Substitutions in a three-helix minibinder against a GyrI-like domain-containing protein

Target, GyrI-like domain-containing protein from Dactylosporangium (possibly one domain of it): MTEVYQLRAADLDSRPSAVVRACLPAGQIAGWLPGALRRVRHELARQHVEPVGPPFVRYAPDEDGIGVDAGYLVSEPIEDNGDVVASGLPGGPAVIAIHVERPAETVDAWQALDDWLWSRGFRASGPPWEYWTDGPEDGSGRGTVDVFLPYRWR

Starting minibinder, 79 residues: MLEELKELLEKFKESFKSLDDGSPIYDALAILFMLLFLVFRALRDSKDDDDDDDDELEKYLKLFKRFMEEYEEVLKENQ

In silico complex, binder last:
């Protein structure tokens, strides 16, 4: 049967990031990710800013497609250069699904995160993001992620 | 209406789980399901508020329909 996810709640610090942004159809995102992350890494090296932890991807609905930010948390804020821009991930409480095999387990993990919030009277405070602890270099969309869902009290 | 949307989400989940996990569309469908669920949650939270705004509900319903259509479109194009 489906593997039971290890859910954790944490209180996060707000953190700066460097990202590349796109608005894409769902079918184009996986192939886009390796190049996007490579561009961020090259710009961080150029600015002598160190990435902190694994790469992340954040999704949001957009008028013309799916908004996607791909990049890294950073040791200090970057200066925008071309399509690599300064951004951030929010602070505050989040519920986390750890070691999710993507994409096969994503649907169950997302439902587990939602159930966790709903049963406690919380609501999502923003879009989720995924830290890629393994992948996504081959452009397949497969890998291992930790999924973060920020929340607040209703 | 929320019951009907929830039933559609379960149907999409079943179709997702029935696919061969080697399918090239598998990642796209997982992303679309996540977005559908985000919109469904926004609709559910909106209806829990006594001050229902018809414009907000219609906006979320339009988003749900759009992602549902993209989901079906992705399935068709990769048959």
């Amino acid at each position: 049967m489906t593997e039971v996810y290890q859910l954790r709640a944490a209180d996060l610090d707000s953190r700066p990031s460097a990202v590349v942004r796109a608005c894409l159809p769902a079918g184009q995102i996986a192939g886009w990710l390796p190049g996007a992350l490579r561009r961020v890494r090259h710009e961080l090296a150029r600015q002598h800013v160190e990435p902190v932890g694994p790469p992340f991807v954040r999704y949001a609905p957009d008028e013309d497609g799916i908004g996607v930010d791909a990049g890294y948390l950073v040791s200090e804020p970057i200066e925008d250069n071309g399509d690599v821009v300064a951004s951030g991930l929010p602070g505050g409480p989040a519920v986390i699904a750890i070691h999710v095999e993507r994409p096969a387990e994503t649907v169950d993990a997302w439902q587990a995160l939602d159930d966790w919030l709903w049963s406690r009277g919380f609501r999502a405070s923003g879009p989720p993001w995924e830290y890629w602890t393994d992948g996504p270099e081959d452009g397949s969309g497969r890998g291992t992620v930790d999924v973060f869902l920020p929340y607040r009290w209703r | 209406m929320l019951e009907e949307l929830k039933e559609l989400l379960e149907k999409f989940k079943e179709s997702f789980k029935s696919l061969d996990d080697g399918s090239p569309i598998y990642d796209a469908l997982a992303i679309l399901f996540m977005l559908l669920f985000l919109v469904f949650r926004a609709l559910r939270d909106s209806k829990d508020d006594d001050d229902d705004d018809d414009d907000e509900l219609e906006k979320y319903l339009k988003l749900f329909k759009r992602f549902m259509e993209e989901y079906e479109e992705v399935l068709k194009e990769n048959q």

The site on the target combines a nonpolar surface (A26, I29, Y59, P61, I66, P103, A104, V107, W110, P128) with charged residues around it: acidic D108 and D114, basic R102, R123 and R154. In the starting design, the binder's second helix lies along most of this surface. Its first helix covers V107, D108 and Q111, and its third reaches P61, E63 and A26. All structures and outcomes here are computed by a prediction model, and no experiment has tested them. Each mutant is compared with the working design, meaning the best design so far, and its substitutions are kept only if it replaces that design.

1. The first mutant carries R41Y + R44F + D48Q + R66Q, and predicted binding is essentially unchanged, so the working design stays as it is. In helix 2, R41 and R44 both form salt bridges with the target's D114, and D48 forms one with R154. Y41 keeps a hydrogen bond to D114, while F44 and Q48 make no lasting contact. In helix 3, Q66 still bonds to the backbone of E63, as R66 did. The hydrogen bond kept by Y41 may offset part of the lost charge pairing.

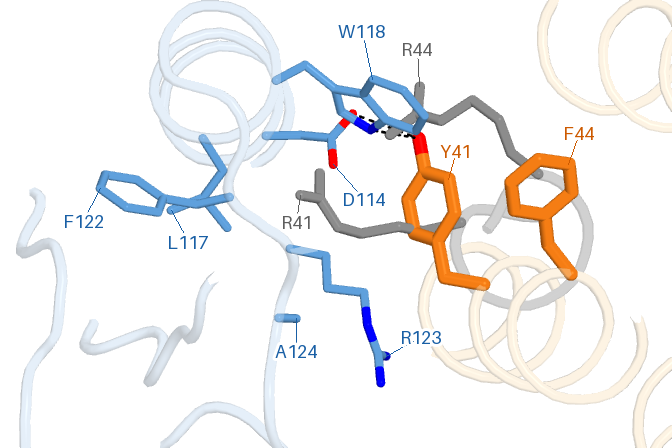
Close-up of R41Y and R44F near target residues D114, L117 and W118, with the old side chains gray, the new ones orange and the target blue. Here and below, any dashes link polar atoms that lie close in one sampled model; the discussion ignores those that don't recur across predictions.

2. F16E + L35F is the next mutant; the predicted effect is strongly negative, and neither substitution is kept. F16, in helix 1, rests against the target's V107, and L35, in helix 2, against A60 and I66. The model finds no dependable placement for the mutant, so its new contacts cannot be read. A charged glutamate is probably a poor match for V107, but the pair does not show how much each substitution costs.

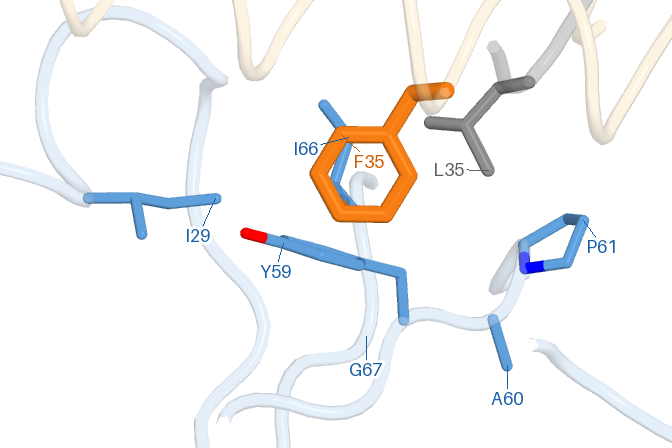
Close-up of L35F near target residues Y59, A60, P61 and I66.

3. With S23A + I31F, predicted binding is far weaker, and the working design stands. S23 lies in the loop before helix 2 and has no steady contact with the target. I31, in helix 2, sits against the target's I29 and Y59. The mutant's pose is too uncertain to interpret. Phenylalanine is bulkier than isoleucine and may not fit here, though S23A was changed at the same time.

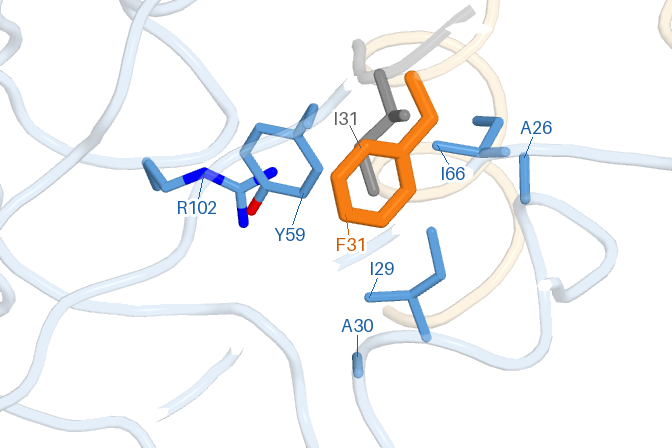
Close-up of I31F near target residues I29, Y59 and I66.

4. The mutant F33Y + D48W shows no clear change in predicted binding and is not carried forward. Y33, in helix 2, keeps its predecessor's contact with the target's V107 and adds a hydrogen bond to Q111. W48 gives up the salt bridge of D48 with R154 and finds no steady partner, and L35 loses its contact with A60. The gain and the losses may roughly cancel.

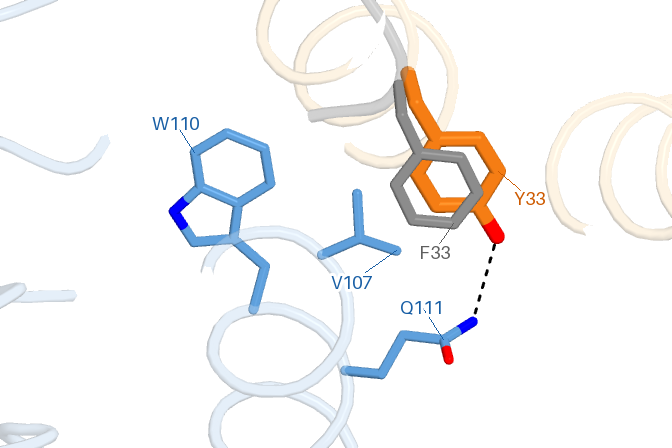
Close-up of F33Y near target residues V107, W110 and Q111.

5. In D21A + L32P, the predicted effect is strongly negative, and the working design is retained. D21, in the loop, makes a hydrogen bond to the target's R142 through its own backbone, which alanine could in principle also do. L32, in helix 2, lies against A26. No trustworthy pose emerges. Proline tends to disrupt a helix, so L32P is the likelier cause, although the two substitutions were not separated.

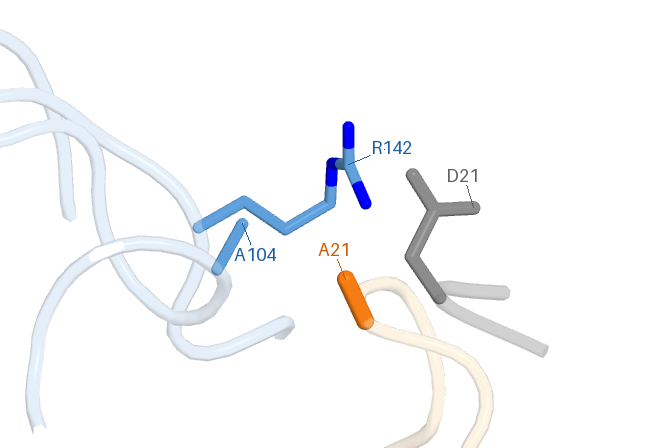
Close-up of D21A near target residues A104 and R142.

6. Four helix 2 substitutions, M34L + F37I + L38H + R41E, give a mutant whose predicted binding is much weaker; none is adopted. M34, F37 and L38 gather around the target's W110, with Y59, D114 and P128 alongside, and R41 pairs with D114. The mutant has no clear modelled placement. E41 would put a negative charge near the negative D114, a plausible source of repulsion, but the other three changes may contribute.

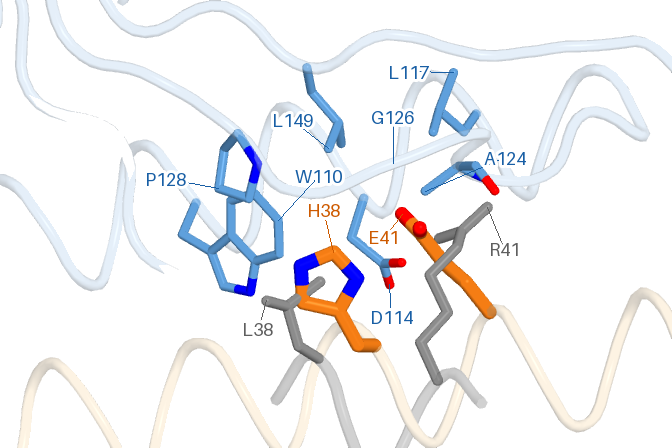
Close-up of R41E and L38H near target residues W110, D114 and P128, with the variant laid onto the earlier design's pose.

7. K13G + F37L weakens predicted binding, and the working design is unchanged. K13, in helix 1, forms a salt bridge with the target's D108, bonds to Q111 and covers V107; G13 does none of this. L37 still touches W110 and D114 and also reaches Q111, while R44 loses its salt bridge with D114. The missing lysine charge opposite D108 is a likely contributor, though F37L is not excluded.

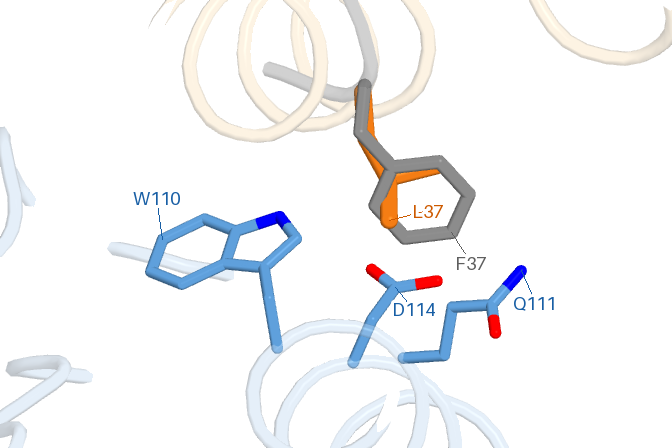
Close-up of F37L near target residues W110, Q111 and D114.

8. For F16H + A30S, the predicted effect is negative, so both are dropped. H16 loses the contact of F16 with the target's V107, whereas S30, in helix 2, stays against T106 as A30 did. Farther away, the salt bridges of K17 with D108 and R44 with D114 disappear, despite new contacts from D21 to A104 and M34 to P128. The more polar histidine probably suits V107 less well than phenylalanine.

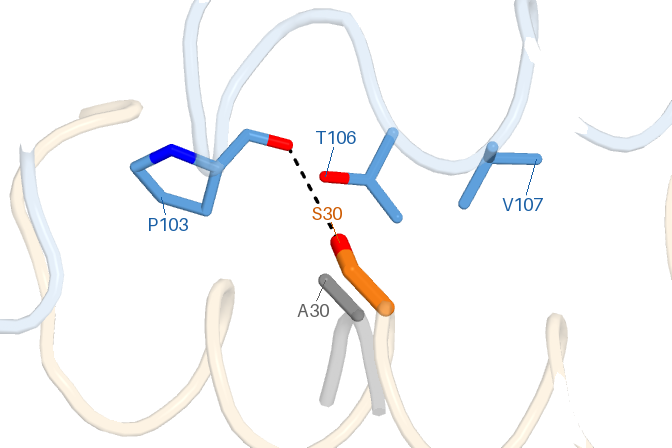
Close-up of A30S near target residues P103, T106 and V107.

9. The mutant K13L + A30W + D45E has far weaker predicted binding and leaves the working design in place. K13 pairs with the target's D108, A30 fits against T106, and D45, in helix 2, lies against R123. No usable pose is available for the mutant. L13 cannot form the salt bridge and W30 is much larger than alanine, so either could be harmful; D45E at least keeps its negative charge.

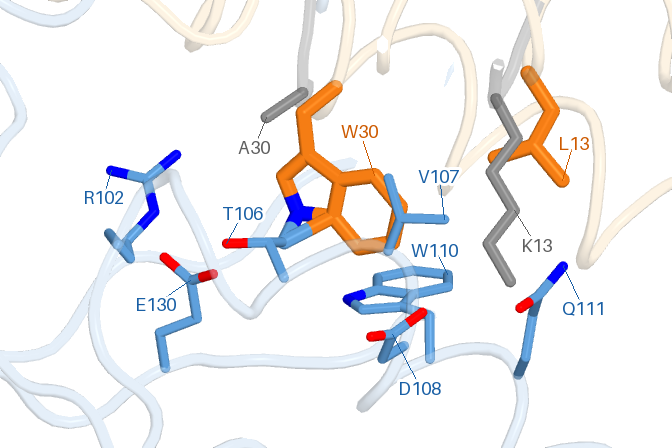
Close-up of A30W and K13L near target residues T106, V107 and D108.

10. Predicted binding also falls sharply in A28Y + L35F + D45W, and the working design remains. These helix 2 positions face different parts of the target: A28 meets A26, L35 meets A60 and I66, and D45 meets R123. The model cannot place the mutant with confidence. All three new side chains are larger, so crowding is a reasonable suspicion, but the result does not say where it would occur.

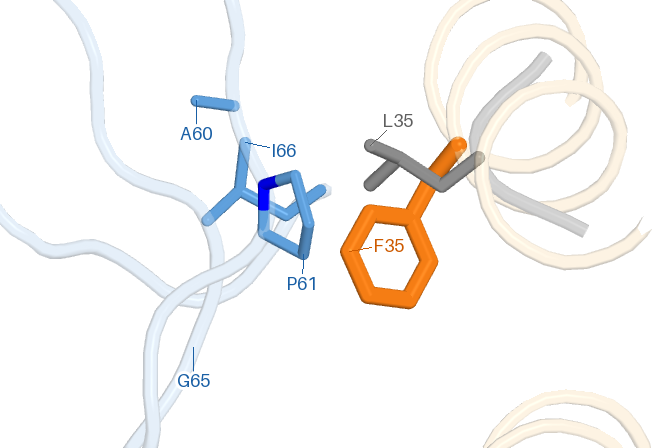
Close-up of L35F near target residues A60, P61 and I66.

11. Substituting D27S + L38Y leaves predicted binding about level, and neither change is kept. D27, near the start of helix 2, has a salt bridge with the target's R102; S27 only grazes A30 and P103. L38 rests on W110 and P128, while Y38 moves to P127. New contacts from L35 to Y59 and from F67 to I66 may compensate for what is lost.

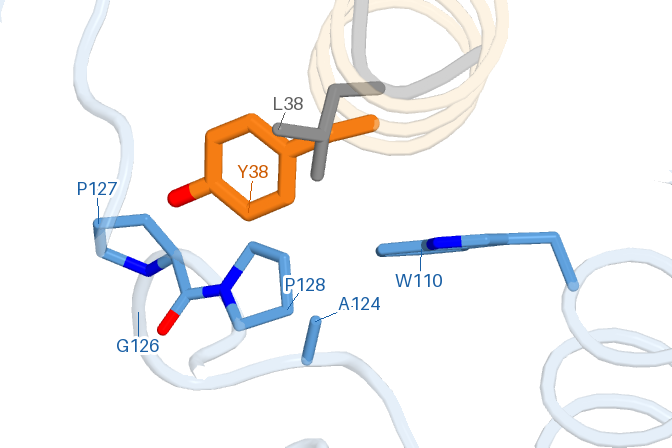
Close-up of L38Y near target residues W110, P127 and P128.

12. A28M + I31L + L38I is a mutant with weaker predicted binding, and it does not replace the working design. M28 meets the target's G27 instead of A26, L31 exchanges Y59 for A26 while keeping I29, and I38 keeps W110 but exchanges P128 for P61. Helix 3 also loses the bond from E70 to the backbone of A26. All three new side chains are nonpolar, so polarity does not explain the drop; shape may matter, but no single substitution can be blamed.

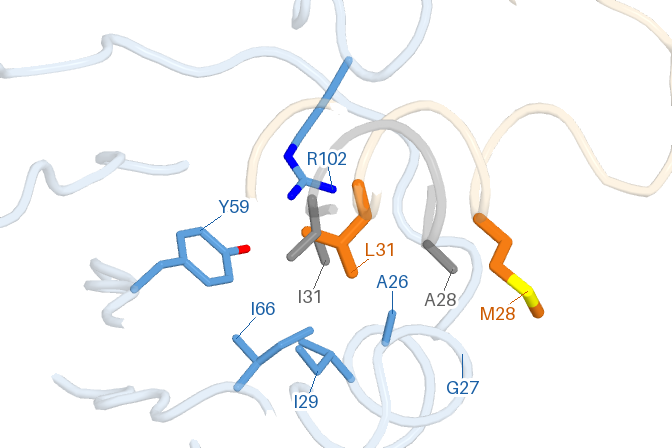
Close-up of I31L and A28M near target residues A26, G27, I29 and Y59.

13. In R41M + D48V, the predicted effect is strongly positive, and both substitutions enter the working design. M41 gives up the arginine's salt bridge and hydrogen bonds but still lies against the target's D114. V48 abandons the salt bridge with R154 and only brushes W118. F16 gains A104, A30 gains P103 and R66 gains G65. R44 still pairs with D114, which may be why the charge at 41 can be spared.

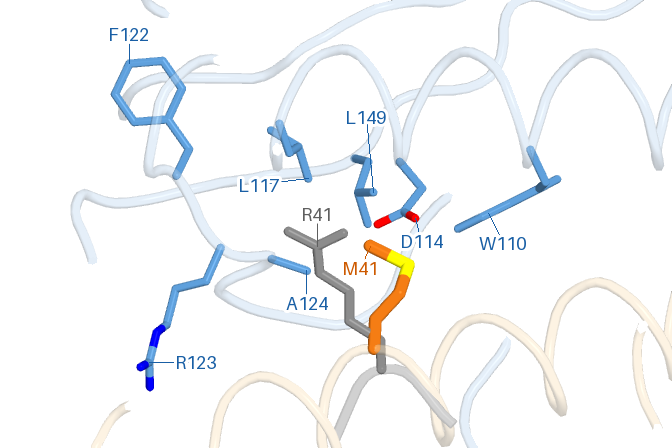
Close-up of R41M near target residues W110, D114 and L149.

14. Adding M34L + R44I makes predicted binding much weaker, and both are rejected. L34 keeps the target's W110 but loses Y59. I44 loses the salt bridge with D114 and is left with a faint touch on W118. The modelled pose shifts, and contacts of F16 with A104 and A30 with P103 vanish. With M41 already uncharged, R44I removes a remaining positive partner for D114, a likely but unisolated cause.

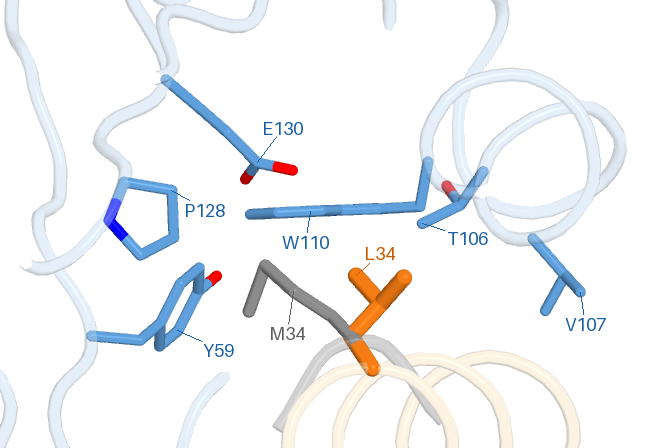
Close-up of M34L near target residues Y59, W110 and P128.

15. K11I + S15Q + F33Y strengthens predicted binding, and all three are carried forward. Positions 11 and 15, in helix 1, have no steady target contact before or after. Y33 keeps the contact of F33 with the target's V107. The contacts therefore do not explain the gain, and it cannot be assigned to any one substitution.

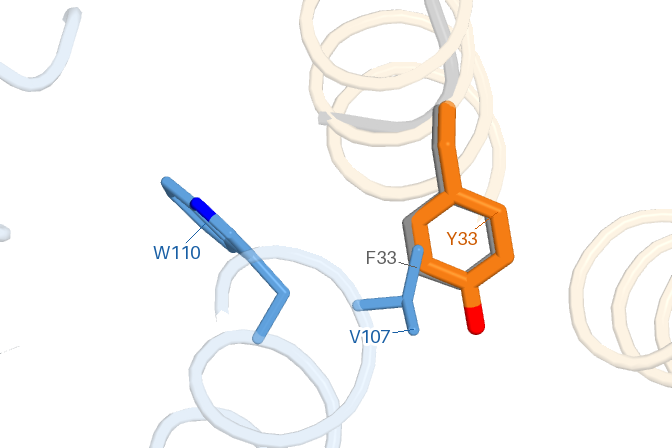
Close-up of F33Y near target residues V107 and W110.

16. The mutant Y26P + I31V + F37Y + K76R has stronger predicted binding and becomes the working design, with all four substitutions. P26, in the loop, loses the tyrosine's contacts with the target's P103 and A104, but neighboring I25 takes them up. V31 keeps Y59 and exchanges I29 for I66. Y37 keeps W110, Q111 and D114 and adds a hydrogen bond to D114, made possible by its polar hydroxyl. Position 76, in helix 3, makes no steady contact. The added bond is a plausible contributor, not a proven one.

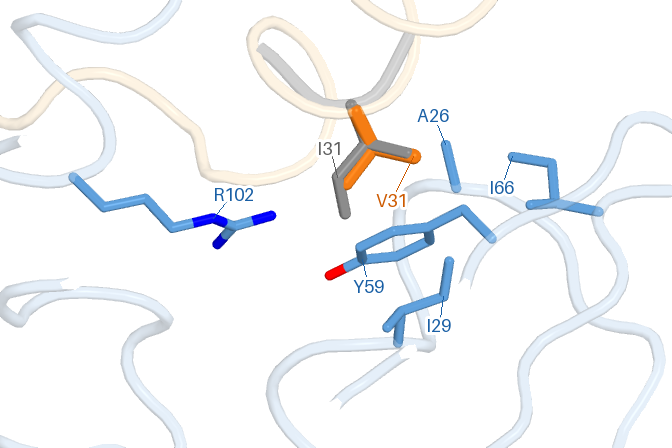
Close-up of I31V near target residues I29, Y59 and I66.

17. When A30L + Y37F is tried, the predicted effect is strongly negative, and the working design stays. L30 keeps the target's P103 and T106 and adds R102. F37 keeps its neighbors but loses the hydrogen bond to D114. Contacts from F16 and I25 to A104, and the salt bridge of K17 with D108, also go. Because F37 belonged to earlier working designs, the extra bulk of L30 is the likelier problem, though the two were not tested apart.

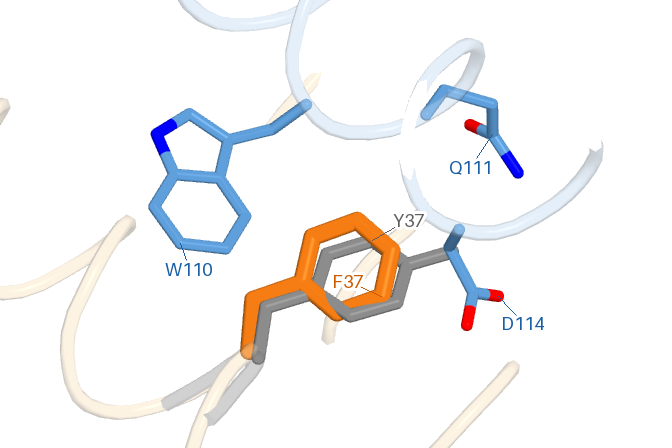
Close-up of Y37F near target residues W110, Q111 and D114.

18. The last mutant, Y37H + M41D + K59F + L63E, has far weaker predicted binding, and none of its substitutions is kept. Y37 and M41 both lie against the target's W110 and D114, with M41 also on L149. K59 and L63, in helix 3, touch the area around E63 only lightly. The new pose is unresolved. D41 would bring an acid close to D114, so repulsion is a reasonable inference, but the other changes cloud it.

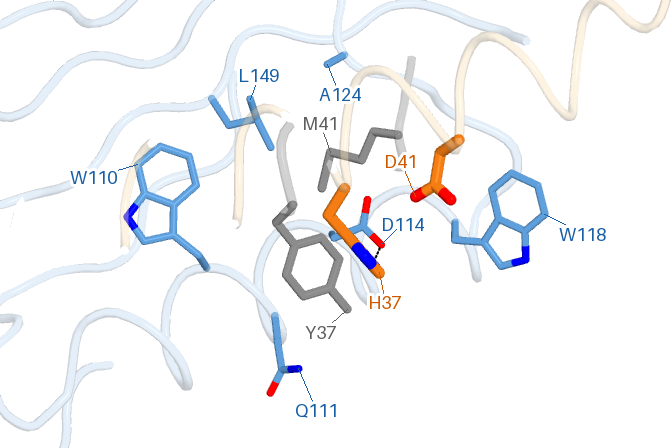
Close-up of M41D and Y37H near target residues W110, D114 and L149.

The best design overall is the one reached with the sixteenth mutant. It carries K11I + S15Q + Y26P + I31V + F33Y + F37Y + R41M + D48V + K76R, and its predicted binding is far stronger than that of the starting design.

Final minibinder: MLEELKELLEIFKEQFKSLDDGSPIPDALAVLYMLLYLVFMALRDSKVDDDDDDDELEKYLKLFKRFMEEYEEVLRENQ

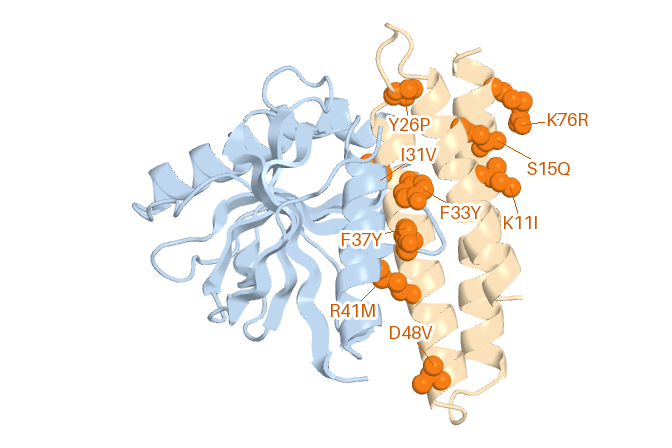
The whole final complex, with the target pale blue, the binder pale orange and the side chains that differ from the start shown as orange spheres.

For this target, the predictions favor a binder whose second helix presents a mostly nonpolar face to Y59, I66, W110 and P128. Binder positions 31, 34, 35, 37, 38 and 41 carry that face. Valine is the favored choice at 31, where phenylalanine and leucine appear only in weaker mutants. Leucine at 35 and methionine at 34 are best left alone, since L35F and M34L each occur twice, always in much weaker mutants, though never by themselves. Position 37 favors an aromatic side chain, with tyrosine also able to bond to D114. Position 41 favors methionine; acids there, close to D114, coincide with large losses.

Around this face, charge should complement the target. Lysines at 13 and 17 answer D108, and R44 answers D114, a role that seems to matter more once position 41 is uncharged. By contrast, the salt bridge from D48 to R154 looks dispensable: glutamine and tryptophan there accompany no clear change, and valine accompanies a large gain. D27 pairs with R102, yet D27S comes with no clear loss.

Near P103, A104 and V107, the predictions favor phenylalanine at 16 and a small alanine at 30; larger residues at 30 appear only in much weaker mutants. The designs to avoid are those with bulk at 30, acid at 41, a polar or charged residue at 16, or proline within helix 2. Most of these substitutions were tested in combination, so each remains a strong suspicion, not a settled rule.